The target is an antibiotic biosynthesis monooxygenase with this sequence: MEYNAAFFGLQEVYFLVLKEEKGEQFALEMLKKVMERTLGKAYTFAGFRKGDPHSFARVVEGRDEAVGLHVEFPEVTERAIVYQFHTDPFPNLKGHVDSEKLDAAYMKFKVEFLLGKDWSYRTTKHLWNGDAYTEHVIEKK

The starting binder is a nanobody (VHH) of 115 residues: QLQLVESGGGLVQAGGSMRLSCAASRNIINYYMGWHRQAPGKQRELVAKIGDDKTYYADSVKGRFTISRDNTKNTVYLQMNSLKVEDTAVYYCAALNFRKGDLYWGQGTQVTVSS

Predicted structure:
Amino acid sequence: MEYNAAFFGLQEVYFLVLKEEKGEQFALEMLKKVMERTLGKAYTFAGFRKGDPHSFARVVEGRDEAVGLHVEFPEVTERAIVYQFHTDPFPNLKGHVDSEKLDAAYMKFKVEFLLGKDWSYRTTKHLWNGDAYTEHVIEKK
Amino acid sequence: QLQLVESGGGLVQAGGSMRLSCAASRNIINYYMGWHRQAPGKQRELVAKIGDDKTYYADSVKGRFTISRDNTKNTVYLQMNSLKVEDTAVYYCAALNFRKGDLYWGQGTQVTVSS
Repeated sequence: MEYNAAFFGLQEVYFLVLKEEKGEQFALEMLKKVMERTLGKAYTFAGFRKGDPHSFARVVEGRDEAVGLHVEFPEVTERAIVYQFHTDPFPNLKGHVDSEKLDAAYMKFKVEFLLGKDWSYRTTKHLWNGDAYTEHVIEKK
Repeated sequence: QLQLVESGGGLVQAGGSMRLSCAASRNIINYYMGWHRQAPGKQRELVAKIGDDKTYYADSVKGRFTISRDNTKNTVYLQMNSLKVEDTAVYYCAALNFRKGDLYWGQGTQVTVSS
């Protein structure tokens, strides 16, 4: 499962074009809408139980690997999920948008859709900061 | 618009076998295909899915059920062996277009396993 550079590269170019034409906030909102539409259908097809951290890890890993991202889940418990990206999905957006804003376009959706509003996430490491991987810690409030 | 029609359900004795079919209204080459089921009073759950060359099975059916697809007939199958009363459910065919992201469902077929 190799990183699909054509798939992600097209999304990167669309983001940059939209940013130039309509501004960053618009570009982030469009990326968010695209992610919600596509990920929501993919996760529903894969089958999950809302609020179940084990089904979160299964469907998220399955979709990420299908598009060539190397991700890991070193911890999955009833109260916490550690979710790591060892592949940068959008390497050509570094320097063009804040990493926290970009990641929120899909992370907020993943957490709310698969787990619910009593879960949140925080980013503890990021590839764009020189860390070995991006790490999100997802916890039940 | 993709239409999915399930067939092959019915009544079967525990320990028996049954094969479900799902006929698609057009070419399924760009689709991930799957079977979900919903027992009375329970949430719909994934049973099996098939992409290009990979299959996935729920733990409860591994070794007993086999999903397959015939792209030339626009059909996906679920072979169910060693059936248990717990397999009683409405079985739904699902198709996810991996290019467009659209998700389609059939209307379901009842499988009833009697002891």

The site is mostly helical and centres on the target's Phe45. The binder's Tyr32, Lys49, Ala94, Leu96 and Leu103 pack against that residue, and its framework His36 hydrogen-bonds to the Phe45 backbone. Nearby, binder Leu46 rests on target Ala46, binder Tyr56 lies against target Arg58, and binder Asp102 forms a salt bridge with target Lys41. Numbering runs sequentially along each chain and follows no antibody scheme.

All structures and binding effects here are computed predictions, not measurements. Each round mutates the baseline, meaning the best binder so far, and is judged against it.

Q: What is the binding outcome of G34W+K54L+G101E? Gly34 in CDR1 grazes target Phe45, Lys54 in CDR2 has no lasting contact, and Gly101 in CDR3 brushes target Lys41.

A: Predicted binding is severely impaired, and the baseline stays. The variant has no reliable pose, so its contacts cannot be read. Replacing two glycines with large residues may crowd the interface or strain the backbone, but no single mutation can be blamed.

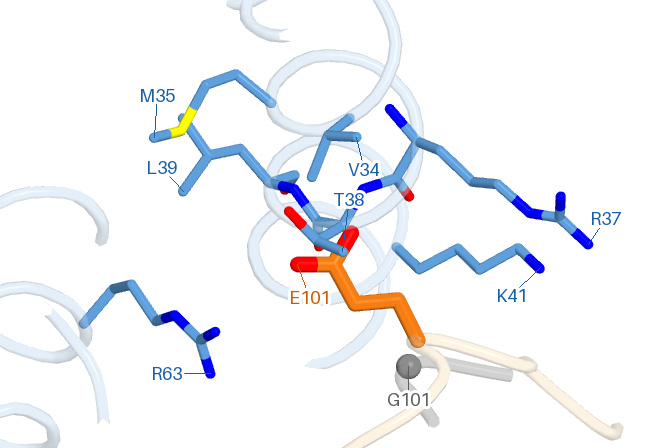
G101E is laid onto the earlier design's pose near target Thr38 and Lys41, with the old residue gray, the new one orange and the target blue. The close-ups each come from a single predicted structure, whose polar contacts are dashed; the text counts only contacts that most of the models share.

Q: Tyr32 in CDR1 and Lys49 in CDR2 both press against target Phe45, while Gly101 skims target Lys41. Would Y32R+K49R+G101V make the complex more or less stable?

A: Less stable, by prediction, so the mutations are dropped. No dependable pose emerges. The arginines may be poor partners for a phenyl ring on a surface already rich in positive charge, though the branched valine could also contribute.

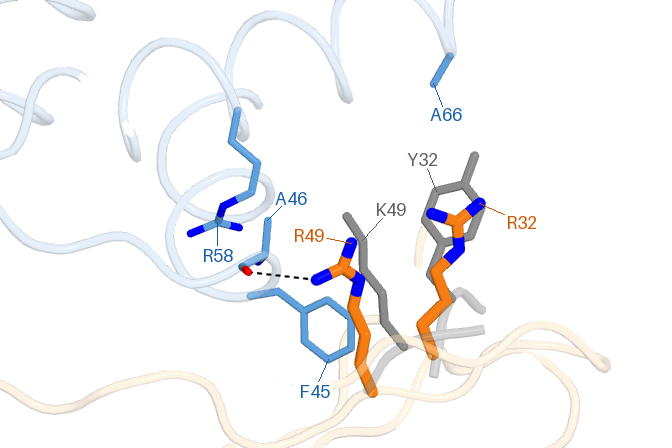
K49R and Y32R are shown with target Phe45, Ala46 and Arg58.

Q: Does R99M+G101A lose affinity? Both positions are in CDR3, where Arg99 has no consistent partner and Gly101 only just reaches target Lys41.

A: No, it gains predicted affinity and becomes the baseline. Met99 settles against target Phe7, and Ala101 against target Thr38. The backbone of binder Phe98 gains a hydrogen bond to target Arg63, while binder Asp102 loses its salt bridge. The new packing and hydrogen bond plausibly outweigh that loss, but the credit belongs to the pair.

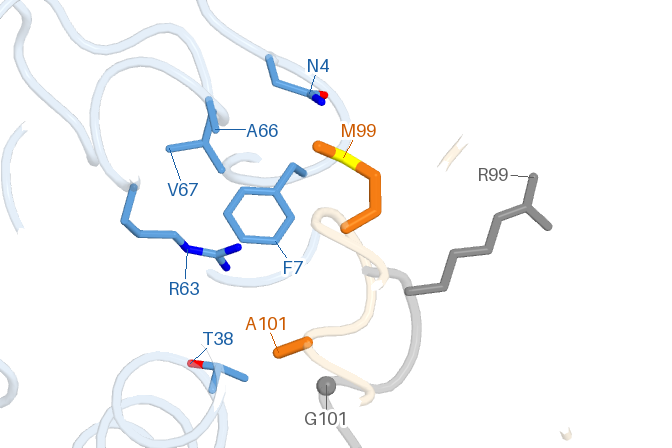
R99M and G101A appear with target Phe7, Thr38 and Arg63.

Q: How does N30D+D53T+F98L affect binding? Asn30 in CDR1 and Asp53 in CDR2 make no regular contact, and Phe98 in CDR3 bonds through its backbone to target Arg63.

A: Predicted binding improves greatly, and all three mutations are carried forward. Leu98 nestles against target Ala66 and Val67, while Asp30 and Thr53 still have no steady partner. Leucine may fit this small nonpolar patch better than a rigid ring does, although the round does not separate its effect from the other two.

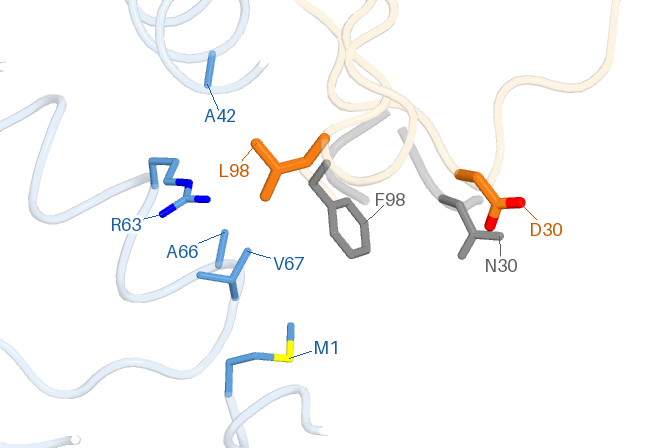
F98L and N30D are drawn with target Arg63, Ala66 and Val67.

Q: In CDR3, Ala95 lightly touches target Phe45, and Leu103 lies across target Lys41, Thr44 and Phe45. If A95V+L103Y went in, would the complex be more or less stable?

A: Far less stable in the model, and the baseline holds. The variant cannot be placed with confidence. Tyrosine may be too large for the space that leucine fills, or valine may disturb the base of the loop.

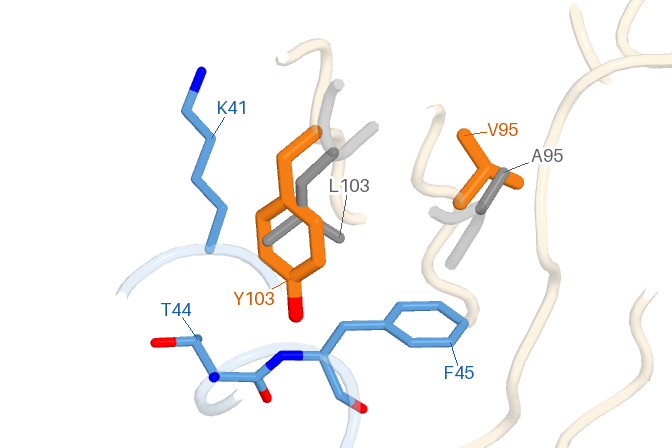
L103Y and A95V are shown beside target Lys41, Thr44 and Phe45.

Q: Does Y32I+L98E+A101N cost affinity? Tyr32 contacts target Phe45, and Leu98 contacts target Ala66 and Val67. Ala101 sits on target Thr38, with a backbone hydrogen bond to target Lys41.

A: Yes, much predicted affinity is lost, and the set is discarded. Ile32 still meets Phe45, Asn101 keeps alanine's contacts and adds packing on Lys41, and Glu98 forms a salt bridge with target Arg63. Binder His36 gains packing on Phe45, but binder Tyr56 and Leu96 lose theirs on target Arg58 and Lys41, respectively. Perhaps a salt bridge cannot repay the loss of nonpolar contact at position 98 and of the ring at position 32.

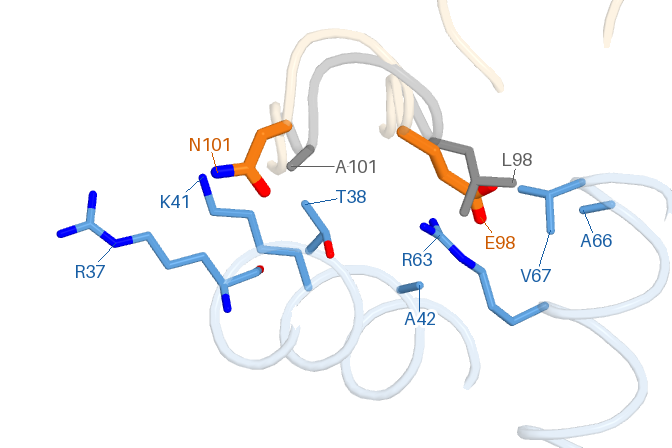
L98E and A101N appear among target Thr38, Lys41, Arg63 and Val67.

Q: What does G51F do to binding? Gly51 lies in CDR2 and has no persistent contact with the target.

A: Predicted binding is impaired, so glycine stays. Phe51 finds no partner either. Binder His36 and Ala101 gain packing on target Phe45 and Arg37, while binder Tyr56 and Leu98 lose it on target Arg58 and Val67. The added bulk may act indirectly, by shifting how the loops sit.

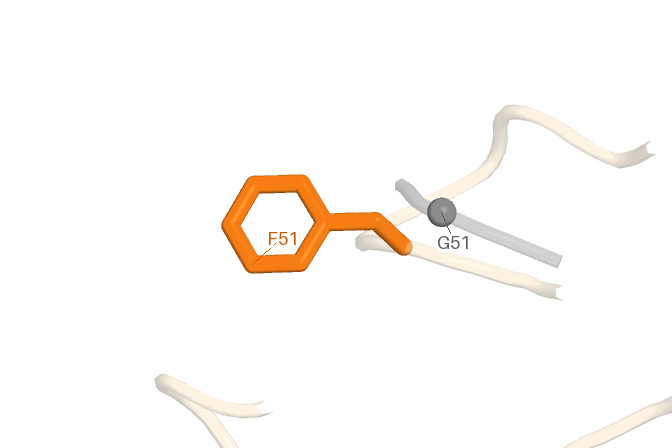
G51F is shown with no target residue close enough to draw.

Q: Met33 in CDR1 makes only glancing contact with target Phe45. Is the complex more or less stable with M33I?

A: It is computed to be less stable, and methionine is retained. Ile33 touches Phe45 just as faintly, and binder Leu98 slips off target Val67. These contacts explain little, though a branched side chain might alter the nanobody's own packing.

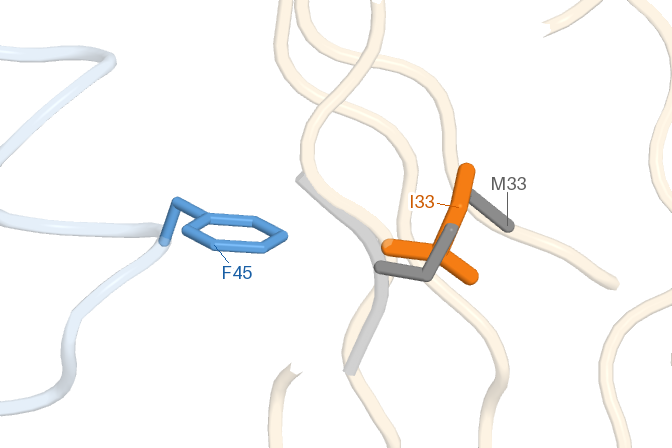
M33I is drawn with target Phe45.

Q: Does A95D lose affinity? Ala95 scarcely meets target Phe45, but sits between binder Ala94 and Leu96, which both pack against it.

A: Yes, the predicted loss is large, and the baseline is unchanged. No trustworthy pose is found. Together with the earlier variant containing valine here, this suggests that position 95 has little room, and aspartate may add the cost of burying a charge.

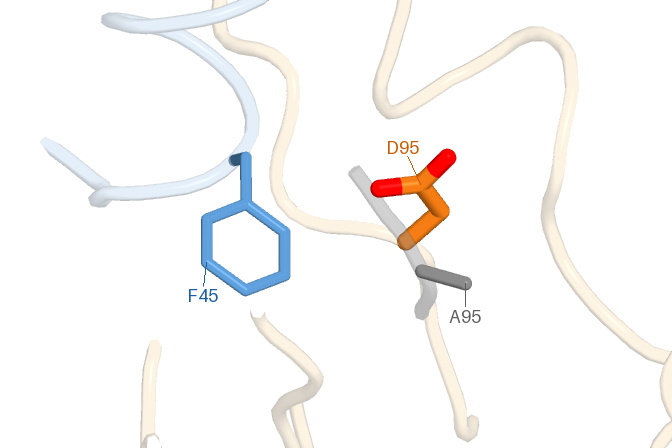
A95D is laid onto the earlier design's pose beside target Phe45.

Q: What is the binding outcome of D102E? Asp102 in CDR3 now has only marginal contact with target Lys41.

A: Predicted binding improves, and the variant becomes the baseline. Glu102 also just brushes Lys41, and binder Leu98 loses its packing on target Val67, so the contacts do not account for the gain. The longer side chain might place its negative charge more favorably near the lysine, but no salt bridge is seen.

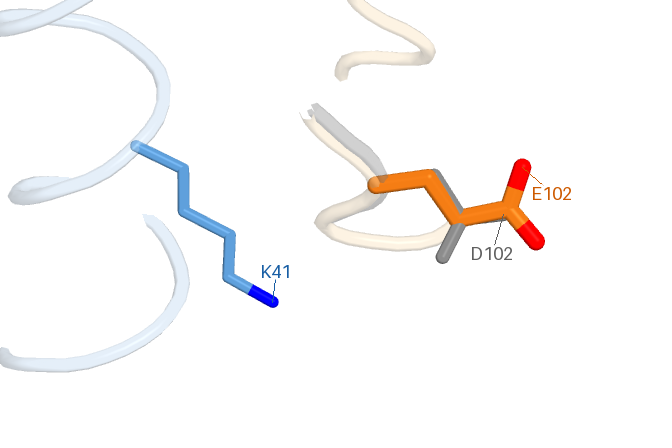
D102E is shown with target Lys41.

Q: Met99 in CDR3 rests against target Phe7 and Val67. Would M99L leave the complex more or less stable?

A: About equally stable in the prediction, so Met99 stays. Leu99 keeps Phe7 but gives up Val67, while binder Leu98 picks up packing on target Arg63. Either nonpolar side chain seems able to serve this patch.

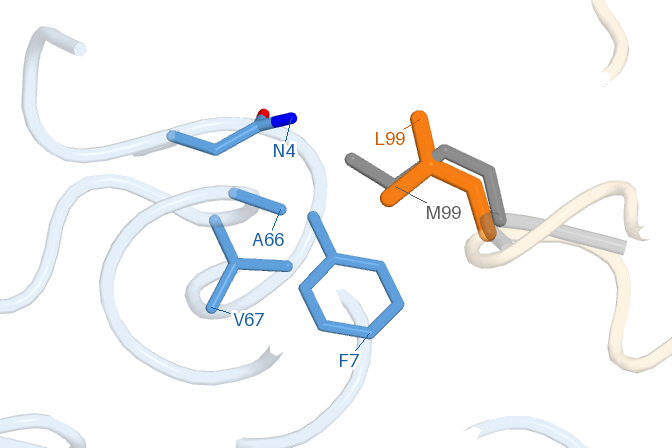
M99L appears with target Asn4, Phe7, Ala66 and Val67.

Q: Is affinity lost with A94M+L96W+E102W, all in CDR3? Ala94 abuts target Phe45, Leu96 fits against target Lys41, Ala42 and Phe45, and Glu102 grazes Lys41.

A: Yes, predicted affinity falls sharply, and none of the mutations is kept. The model settles on no reliable arrangement. Larger residues could overfill the space around Phe45, but replacing the glutamate could matter as much.

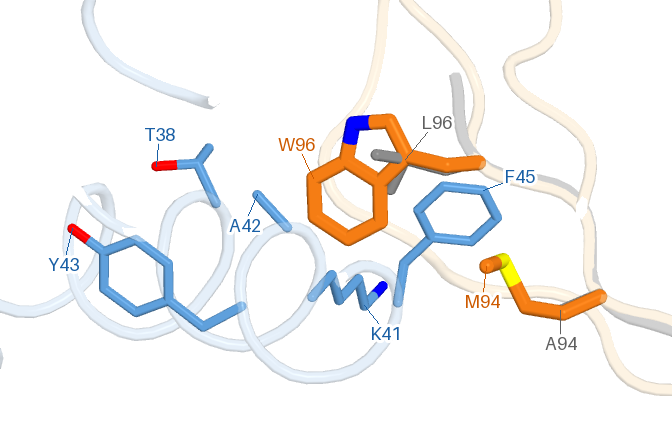
L96W and A94M are laid onto the earlier design's pose near target Lys41, Ala42 and Phe45.

Q: How does binding respond to Y56D+L96F? Tyr56 in CDR2 lies against target Arg58 and hydrogen-bonds to it, while Leu96 contacts target Lys41, Ala42 and Phe45.

A: Predicted binding is essentially unchanged, and the baseline stands. Asp56 has no steady contact, and Phe96 keeps leucine's partners. Binder His36 and Leu98 gain packing on target Phe45 and Val67. Both mutations may be tolerated, or their effects may cancel.

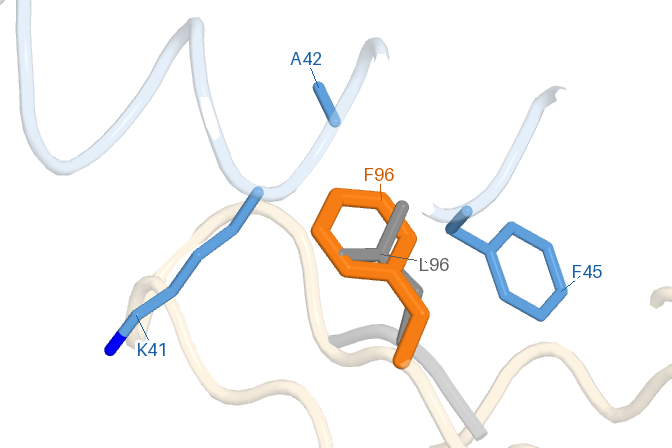
L96F is drawn with target Lys41, Ala42 and Phe45.

Q: If Y56D alone went in, replacing the tyrosine that packs and hydrogen-bonds with target Arg58, would the complex be more or less stable?

A: The modelled complex is about equally stable, and Tyr56 remains. Asp56 forms no lasting contact with the arginine despite its opposite charge. The tyrosine's interactions therefore appear to add little, which implies that L96F was also close to neutral.

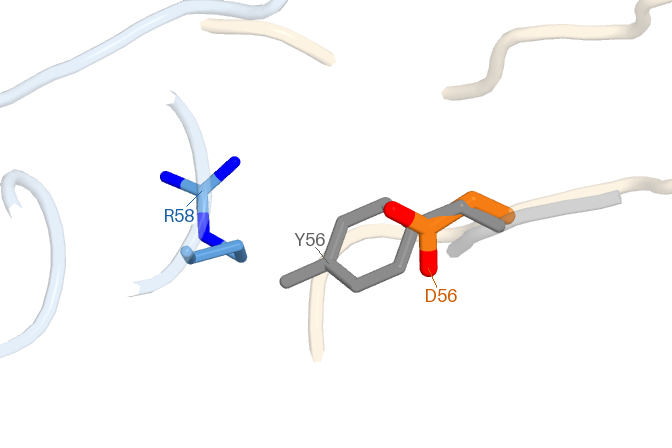
Y56D is shown with target Arg58.

Q: Does L98I lose affinity? In this baseline, Leu98 only skims target Arg63, Ala66 and Val67.

A: No, predicted affinity is preserved, though without a gain leucine stays. Ile98 lightly touches Ala66 and Val67. A loose contact like this probably accepts either aliphatic shape.

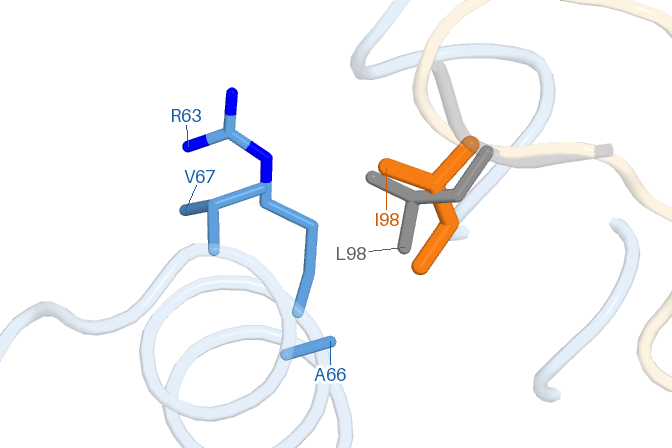
L98I appears with target Arg63, Ala66 and Val67.

Q: What is the binding outcome of E102W by itself? Glu102 sits at the fringe of the interface, just reaching target Lys41.

A: Predicted binding is strongly impaired, and glutamate is kept. Trp102 has no stable partner, although binder His36 gains packing on target Phe45. This position may favor a negative charge near the lysine, or may simply not suit a bulky ring. Since E102W alone is so costly, the earlier triple containing it says little about A94M or L96W.

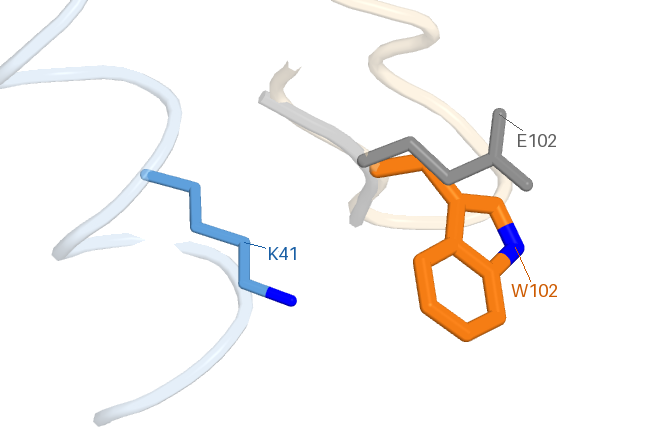
E102W is drawn with target Lys41.

The best design overall carries N30D+D53T+F98L+R99M+G101A+D102E. It has a confidently modelled interface and is predicted to bind far better than the starting nanobody.

Its sequence is: QLQLVESGGGLVQAGGSMRLSCAASRNIIDYYMGWHRQAPGKQRELVAKIGDTKTYYADSVKGRFTISRDNTKNTVYLQMNSLKVEDTAVYYCAALNLMKAELYWGQGTQVTVSS

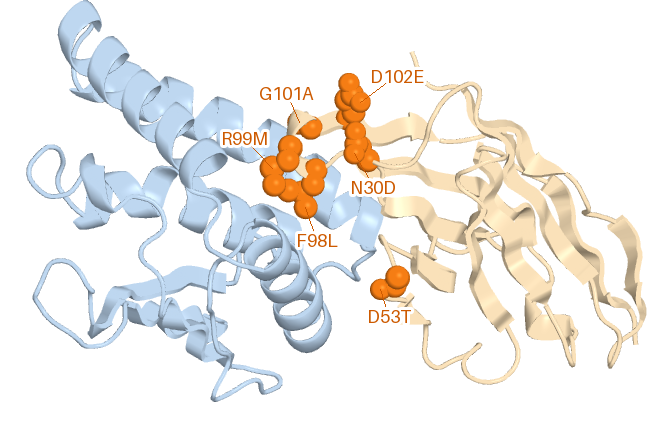
The whole final complex shows the target in pale blue and the binder in pale orange, with side chains that differ from the start as orange spheres.

For this target, the predictions favor a binder that surrounds target Phe45 with Tyr32, Lys49, Ala94, Leu96 and Leu103, supported by the hydrogen bond from His36 and by Leu46 on target Ala46. Phenylalanine also seems acceptable at binder position 96. They also favor nonpolar CDR3 side chains that extend the interface: methionine or leucine at 99 against target Phe7, leucine or isoleucine at 98 near target Ala66 and Val67, and alanine at 101 against target Thr38. Those gains come from combined mutations, so their individual shares are uncertain. At binder position 102, glutamate is preferred to aspartate, while the contact between Tyr56 and target Arg58 appears dispensable.

The predictions argue against aspartate at binder position 95, tryptophan at 102, phenylalanine at 51 and isoleucine at 33, even though these positions hardly touch the target. Combinations that replace Tyr32 or Leu103, or put something larger than alanine at 101, also fare poorly. The favored binder keeps close packing around target Phe45, small residues at positions 51 and 95, and an acidic side chain near target Lys41.